Antibody substitutions against RNA polymerase sigma-70

The target is RNA polymerase subunit sigma-70, possibly a single domain of it. The site is a largely helical surface formed by stretches near both ends of the sequence.

Target: MDKKLLSDYIDACAMVKETEQEIKKLKQKKIKIAEGVVKGSNPEFPYQPRNFHIHGTEFGYADDMNLRRKEKVLEERKKRAEEIKTQTEEWMNSIPLRMQRIVKYKIFEGLSWEETAGRLGRKANGDSLRMEFHNFMKKIK

Starting antibody Fv: VH: QVQLVETGGGLVQPGGSLRLSCEASEIPYDDDTMTWVRQAPGKGLEWVSLIRASGFSLLSDSLKGRFTVSRDNSKNTMNLEMNSLRAGDTAVYYCARGDLFNPLLDNVWGQGTTVTVSS VL: AIQLTQSPSSLSASVGDRVTITCQATHDLSAELNWYQQKPGKAPKLLIYDASNLQTGVPSRFSGSGFGTTFTFTISSLQPEDIATYFCHQQNYVRGIFGPGTKVEIK

Here is the predicted structure of the unmutated complex.
Amino acid sequence: MDKKLLSDYIDACAMVKETEQEIKKLKQKKIKIAEGVVKGSNPEFPYQPRNFHIHGTEFGYADDMNLRRKEKVLEERKKRAEEIKTQTEEWMNSIPLRMQRIVKYKIFEGLSWEETAGRLGRKANGDSLRMEFHNFMKKIK
Amino acid sequence: QVQLVETGGGLVQPGGSLRLSCEASEIPYDDDTMTWVRQAPGKGLEWVSLIRASGFSLLSDSLKGRFTVSRDNSKNTMNLEMNSLRAGDTAVYYCARGDLFNPLLDNVWGQGTTVTVSS
Amino acid sequence: AIQLTQSPSSLSASVGDRVTITCQATHDLSAELNWYQQKPGKAPKLLIYDASNLQTGVPSRFSGSGFGTTFTFTISSLQPEDIATYFCHQQNYVRGIFGPGTKVEIK
């Protein structure tokens, strides 16, 4: 239950990031297809008079539908991640404050172990903090 | 400390199937993440899949649809079902265990099991 | 998808030499990059995590640095037991990608 919430949140965030990357790729494909024709008689660079044509490739109806579907999936995945975050925050009230701060910095804010250790006011070595949290997680169900 | 043992490797024809297993020697943590990594002869390391204690799993995009990962927490095992095998799947397959933040961070790896796909 | 490159792909050096390996990423990784050592016939071993943190039990001659897209791994004084292939590894909370590796040999 409790441990599952942390992994569920991490996984939900990863799916959001993967979906964002897929959408960026589709948008980049759309931008590249929209490039114009460069005429050889110097439209933008006066020193290039060439007979060129740029193949108009299509971002077709199927590609547009795929982009729209991915954007809908992204919104659903963001909503799921927020739901899990809320559940995780409720669960955090049942664990020691020090562990709550570790979850906040490491999981919610995405800091490195060394950065998390700095936020906790330690001179700290991030590896010792990682092991402390790992040992704590071993003890709970 | 935890030891991981991979089994199920062997020689198989193209198009064939194999099931690899990874068994942990101690009672696993419920939050343990287990990972498959493969290495073709003379090549680098390639991430294959992970599976969390929760049952959440991901596979490499290139293997999606042919491979399936599963785990049985009561038996401390993870399995990799490999179907439609190709010569390019010839590799040593390692299992590894990690924590929630980095599946490979615990630095606990098995010794590997060899899969050879040849006609 | 994120891709990693390493340079050099191989190197030969003498015992006591300083060895430097570079890993380049196509995307900003912040500090989320690890370094693994793999000796022939053995499973990989984690040496450096989060770009610069030395894993427990790893000799202090190994170090790492970098942030963003460029990362450096250094062996300050190469020892005979350091003959291995070294991989950078992009840390992702659910999946990870390895670089192509750098073979290190003794002259």
């Amino acid at each position: 239950m409790d441990k599952k919430l942390l992994s569920d949140y991490i996984d939900a965030c990863a799916m959001v990031k993967e979906t964002e990357q897929e959408i960026k790729k589709l948008k980049q494909k759309k931008i590249k297809i929209a490039e114009g024709v460069v005429k050889g008689s110097n439209p933008e660079f006066p020193y290039q008079p060439r007979n060129f044509h740029i193949h108009g490739t299509e971002f077709g109806y199927a590609d547009d539908m795929n982009l729209r579907r991915k954007e809908k999936v992204l919104e659903e995945r963001k909503k799921r991640a927020e739901e899990i975050k809320t559940q995780t925050e409720e669960w955090m009230n049942s664990i020691p404050l020090r562990m709550q701060r570790i979850v906040k910095y490491k999981i919610f804010e995405g800091l490195s172990w060394e950065e998390t250790a700095g936020r906790l006011g330690r001179k700290a070595n991030g590896d010792s903090l990682r092991m402390e949290f790992h040992n704590f997680m071993k003890k709970i169900k | 400390q935890v030891q991981l043992v991979e089994t199920g490797g062997g020689l198989v024809q193209p198009g064939g199937s194999l099931r690899l297993s990874c068994e942990a020697s101690e009672i696993p943590y419920d939050d343990d993440t287990m990972t498959w990594v493969r290495q073709a002869p003379g090549k680098g390391l390639e991430w294959v899949s992970l599976i969390r204690a929760s049952g959440f799993s991901l596979l490499s995009d290139s293997l999606k649809g042919r491979f399936t990962v599963s785990r049985d927490n009561s038996k401390n095992t993870m399995n990799l079902e490999m179907n439609s095998l190709r010569a390019g799947d010839t590799a040593v397959y390692y299992c590894a265990r990690g924590d929630l933040f980095n599946p490979l961070l615990d630095n606990v790896w098995g010794q590997g099991t060899t899969v050879t796909v040849s006609s | 998808a994120i891709q990693l490159t390493q340079s050099p792909s191989s190197l030969s050096a003498s015992v006591g030499d300083r060895v430097t390996i570079t890993c380049q990423a196509t995307h900003d990784l912040s500090a989320e990059l690890n370094w693994y050592q793999q000796k022939p016939g053995k499973a990989p071993k984690l040496l450096i995590y989060d770009a610069s943190n030395l894993q427990t039990g790893v000799p202090s001659r190994f170090s790492g640095s970098g942030f963003g897209t460029t990362f450096t791994f250094t062996i300050s004084s190469l020892q005979p037991e350091d003959i291995a292939t070294y991989f950078c590894h992009q840390q992702n909370y659910v999946r990870g990608i390895f670089g192509p590796g750098t073979k290190v040999e003794i002259k």

All structures and binding changes here are a computer model's predictions, not measurements. Each trial modifies the incumbent, the best design so far. Numbering is sequential along each chain, and antibody residues are marked heavy or light.

Problem. What do heavy R52D and light R95K do to the starting design?

Solution. Predicted binding is reduced, and the variant cannot be placed reliably. Originally, heavy R52 in CDR-H2 forms a salt bridge with target D11, and light R95 in CDR-L3 forms one with target E18. Lysine stays positive, but aspartate would face a like charge, a plausible cause.

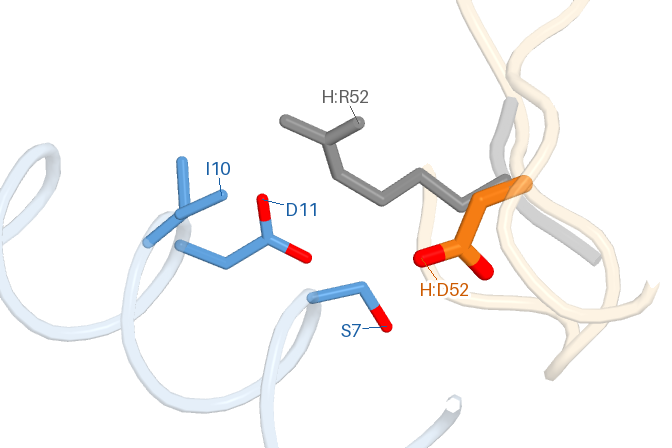
Heavy R52D is overlaid on the earlier pose near target S7, I10 and D11, with the old side chain gray, the new orange and target residues blue. These views use one predicted model apiece and draw its polar contacts as dashes; the text counts only contacts that most of the models share.

Problem. How do heavy D30E and heavy F56V fare?

Solution. The pair is predicted to be damaging. Heavy D30 in CDR-H1 only grazes target K3, while heavy F56 in CDR-H2 rests against target D11. Valine may be too short to replace the ring, though the new pose is uncertain.

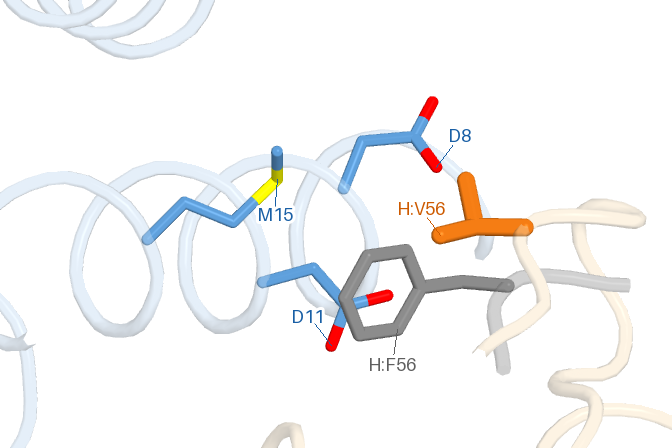
Heavy F56V is shown with target D8, D11 and M15.

Problem. What about heavy D30R with heavy F56R?

Solution. Predicted binding is reduced. Arginine at heavy 56 could in principle pair with target D11, but no dependable pose emerges. Losing the ring or bringing positive charge near target K3 may be responsible.

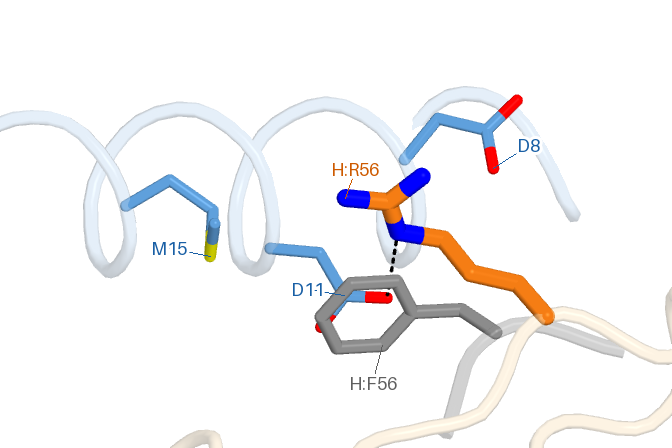
Heavy F56R appears beside target D8, D11 and M15.

Problem. What follows from heavy D30E with heavy F101L?

Solution. Predicted binding is essentially unchanged, and the incumbent stays. In CDR-H3, leucine keeps phenylalanine's contacts with target K106, I107, W113 and F133. Heavy E30 reaches target K3 but also approaches the like-charged target D2.

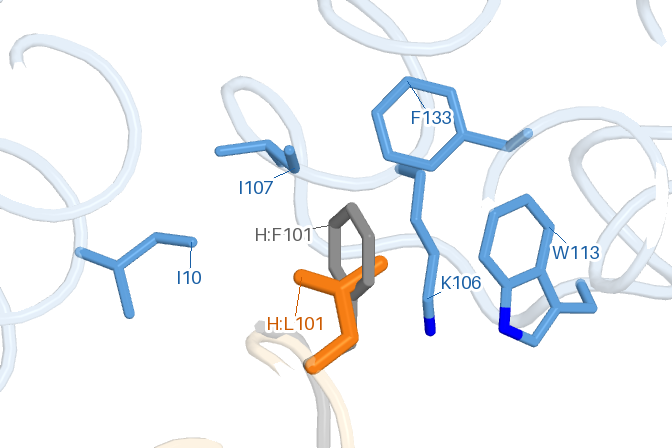
Heavy F101L is drawn among target I10, K106, I107, W113 and F133.

Problem. How do heavy Y29S and heavy S54D affect the design?

Solution. They are predicted to be deleterious, leaving the pose unresolved. Small serine probably cannot cover target H134 and K138 as the CDR-H1 tyrosine does. Heavy S54 in CDR-H2 skims target K4 and D8, and aspartate might repel the latter.

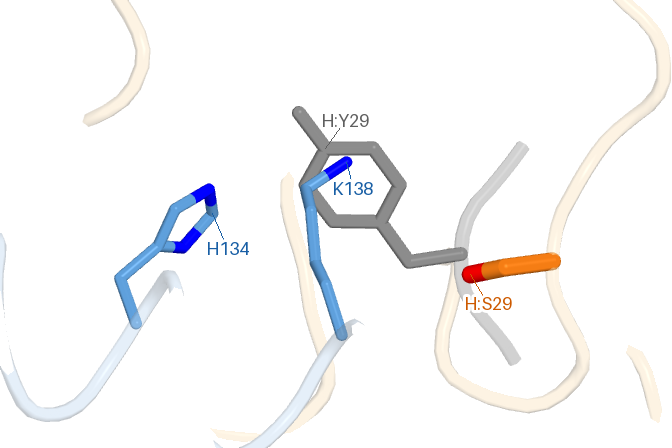
Heavy Y29S is shown with target H134 and K138.

Problem. What happens with light Q91E and light G96A?

Solution. Predicted binding is improved, and this becomes the incumbent. Neither new CDR-L3 residue touches the target steadily, although light Q91 had brushed target K106, so the effect seems indirect.

The pose shifts. Light E32 gains a salt bridge with target K106, while light S30 and heavy D99 gain hydrogen bonds to target S112 and H134, respectively. Heavy Y29 leaves target H134, heavy F101 leaves target K106, and light Y49 loses its backbone bond to target D127.

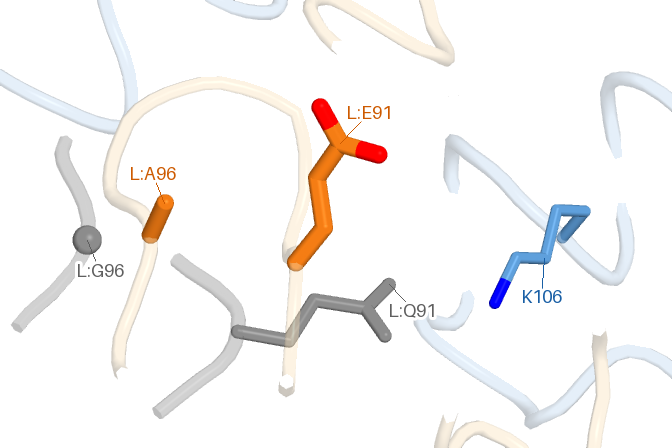
Light Q91E and G96A are shown with target K106.

Problem. How does the incumbent respond to heavy F56L and heavy L58D?

Solution. Predicted binding is sharply reduced, with no trustworthy pose. Heavy F56 now lies against target D11 and M15, and leucine offers less surface. Also in CDR-H2, heavy L58 borders target E18, which would probably repel aspartate.

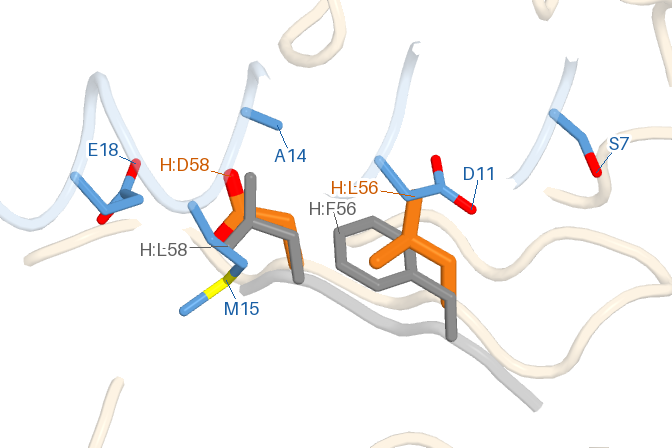
Heavy F56L and L58D are overlaid on the earlier pose near target D11, A14, M15 and E18.

Problem. What is the effect of heavy F56K with light N53Y?

Solution. The combination is predicted to be severely damaging, and its placement is unclear. Lysine lacks the flat face that covers target D11 and M15. In CDR-L2, tyrosine may crowd target D127, which light N53 touches.

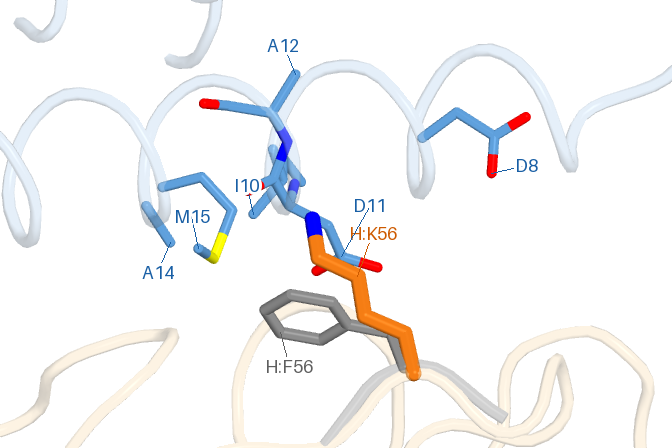
Heavy F56K is laid onto the earlier pose beside target D11, A14 and M15.

Problem. Where do heavy N102S and light Y49L lead?

Solution. Predicted binding is greatly improved, and both are carried forward. At framework position light 49, tyrosine's contact with target D127 gives way to leucine's with target R130. In CDR-H3, serine surrenders asparagine's hydrogen bond to that arginine and only brushes it. Nonpolar contact with the arginine's long side chain may suit this spot, though neither substitution is tested alone.

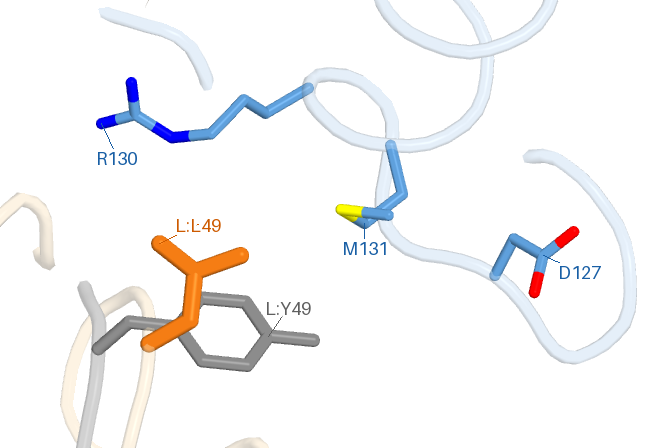
Light Y49L is shown with target D127, R130 and M131.

Problem. How does heavy T33S fare alongside the reversion light L49Y?

Solution. Predicted binding is reduced. Tyrosine hydrogen-bonds to target D127, but leucine's contact with target R130 disappears, and light Y93 moves from target I107 to K106. Heavy 33 in CDR-H1 has no lasting target contact either way, which suggests that the reversion is the cost.

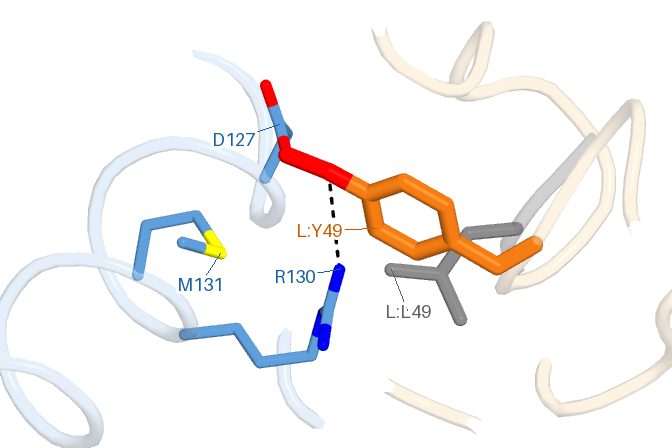
Light L49Y appears near target D127, R130 and M131, with the old binder laid onto the new pose.

Problem. What comes of heavy R52L with light R95N?

Solution. They are predicted to be strongly deleterious, and no pose is convincing. Neither uncharged replacement can sustain the salt bridges to target D11 and E18. Together with the first trial, this suggests that at least one arginine matters.

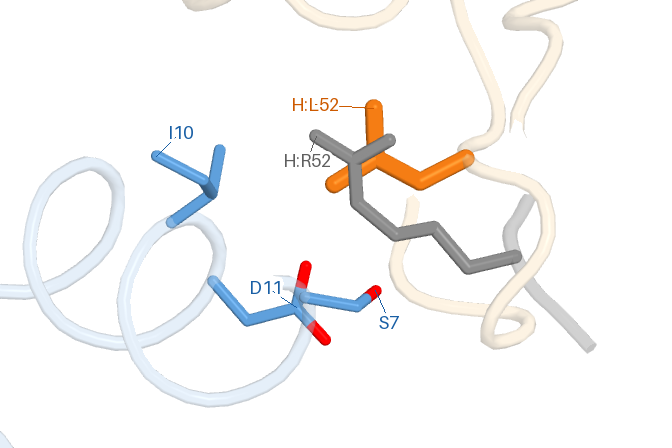
Heavy R52L is drawn with target S7, I10 and D11.

Problem. What do heavy D106Y and light D50S do?

Solution. Predicted binding is greatly reduced. Light D50 in CDR-L2 lies against target R130 and forms a salt bridge with it, and serine keeps neither interaction. Heavy 106 in CDR-H3 loses its faint touch on target H134. Elsewhere, heavy F101 trades target L6 and M137 for W113, so the disturbance appears to spread.

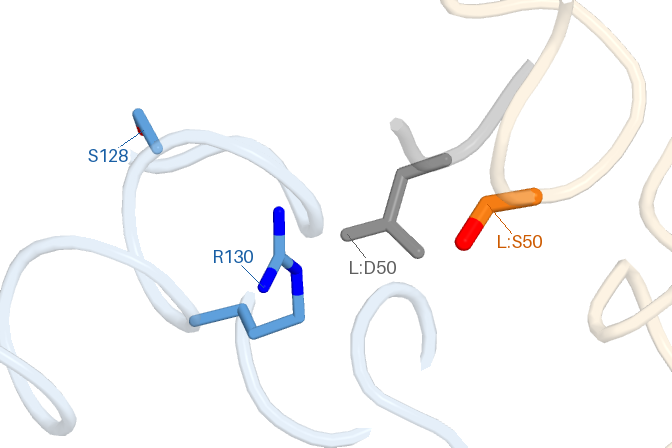
Light D50S is shown with target S128 and R130.

Problem. How does heavy T33S perform with heavy L58M?

Solution. The pair is predicted to be advantageous and joins the incumbent. Methionine keeps leucine's contact with target E18 and also reaches target A14, plausibly because it is longer and more flexible. Heavy S33 again makes no steady contact, though an indirect contribution remains possible.

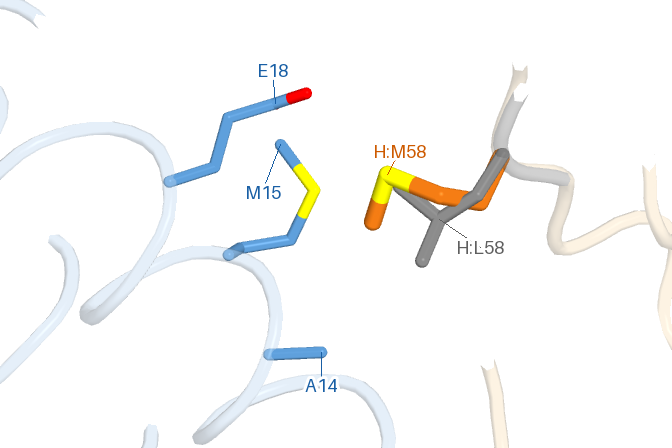
Heavy L58M appears beside target A14, M15 and E18.

Problem. What results from heavy F56L with heavy F101L?

Solution. Predicted binding is reduced. Heavy L56 retains target D11 but loses M15. Heavy L101 keeps target L6 and F133 and adds S7, but loses I10 and M137. The salt bridge from heavy K64 to target E22 also goes. Heavy F101L was tolerated earlier, so either the shifted pose needs that ring or heavy F56L carries the cost.

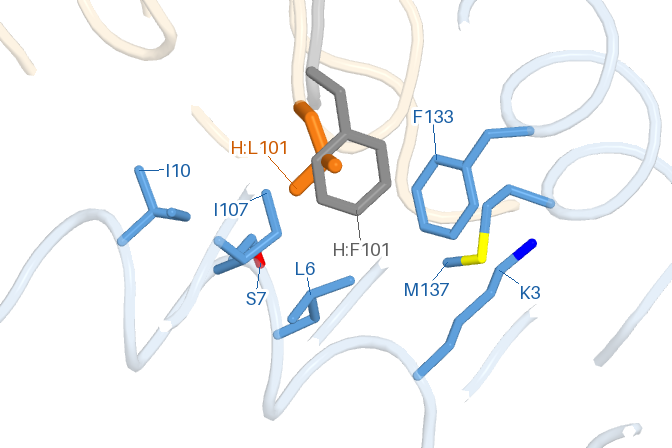
Heavy F101L is drawn among target L6, S7, I10, F133 and M137.

Problem. What about heavy D106L with light D50I?

Solution. The pair is predicted to be neutral and is not adopted. Heavy 106 loses its salt bridge to target K138, and light 50 its bridge to target R130. Isoleucine, unlike serine earlier, still leans on that arginine and adds target M131, which may compensate. Heavy Y29 also gains contacts with target D2 and K4, while the polar links gained in the earlier pose shift are lost.

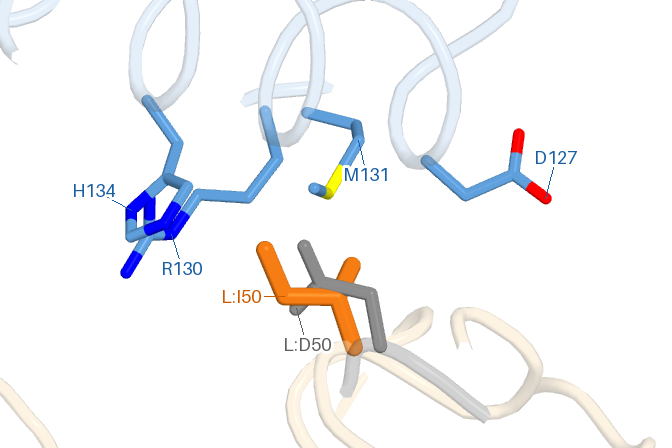
Light D50I appears near target R130 and M131, with the old binder laid onto the new pose.

Problem. How do heavy D31S and light N53S fare?

Solution. They are predicted to be damaging. Heavy D31 in CDR-H1 nestles against target K3 and K4 and forms a salt bridge with the former, whereas serine scarcely reaches K3. Light S53 still hydrogen-bonds to target D127 but loses asparagine's close fit. Either loss could explain the result.

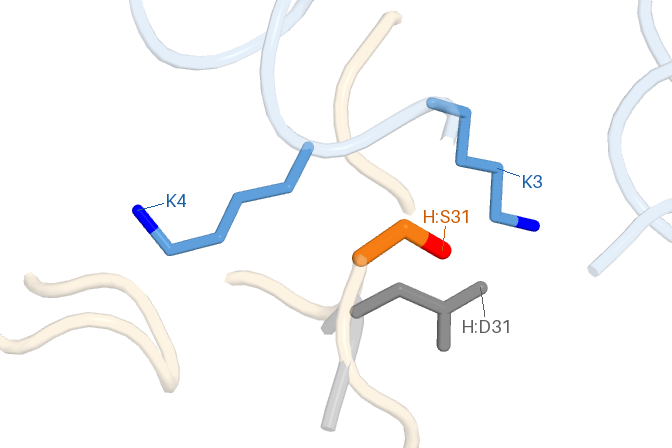
Heavy D31S is shown with target K3 and K4.

The best design carries heavy T33S, L58M and N102S with light Y49L, Q91E and G96A. Its predicted binding is greatly improved over the start, and its interface is modelled with confidence.

Final design: VH: QVQLVETGGGLVQPGGSLRLSCEASEIPYDDDSMTWVRQAPGKGLEWVSLIRASGFSMLSDSLKGRFTVSRDNSKNTMNLEMNSLRAGDTAVYYCARGDLFSPLLDNVWGQGTTVTVSS VL: AIQLTQSPSSLSASVGDRVTITCQATHDLSAELNWYQQKPGKAPKLLILDASNLQTGVPSRFSGSGFGTTFTFTISSLQPEDIATYFCHQENYVRAIFGPGTKVEIK

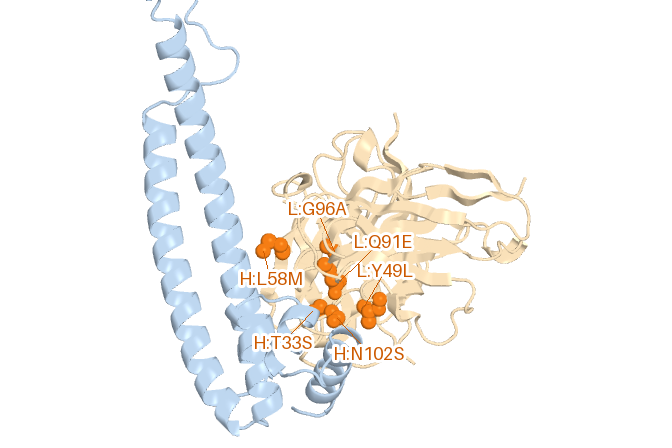
The final complex has the target in pale blue, the binder in pale orange and the changed side chains as orange spheres.

The predictions favor complementary charges: arginines at heavy 52 and light 95 for target D11 and E18, and acids at heavy 31 and light 32 for target K3 and K106. They favor phenylalanine at heavy 56 over target D11 and M15, methionine at heavy 58 beside target A14 and E18, and a large hydrophobe at heavy 101 against target L6, I10, F133 and M137. Target R130 appears to suit leucine at light 49 and a residue that stays against it at light 50, whether aspartate or isoleucine.

The models disfavor acids facing target D11 or E18, replacing the heavy 56 ring, and serine at heavy 31 or light 50. Because every substitution is tested in a pair, these preferences remain inferences.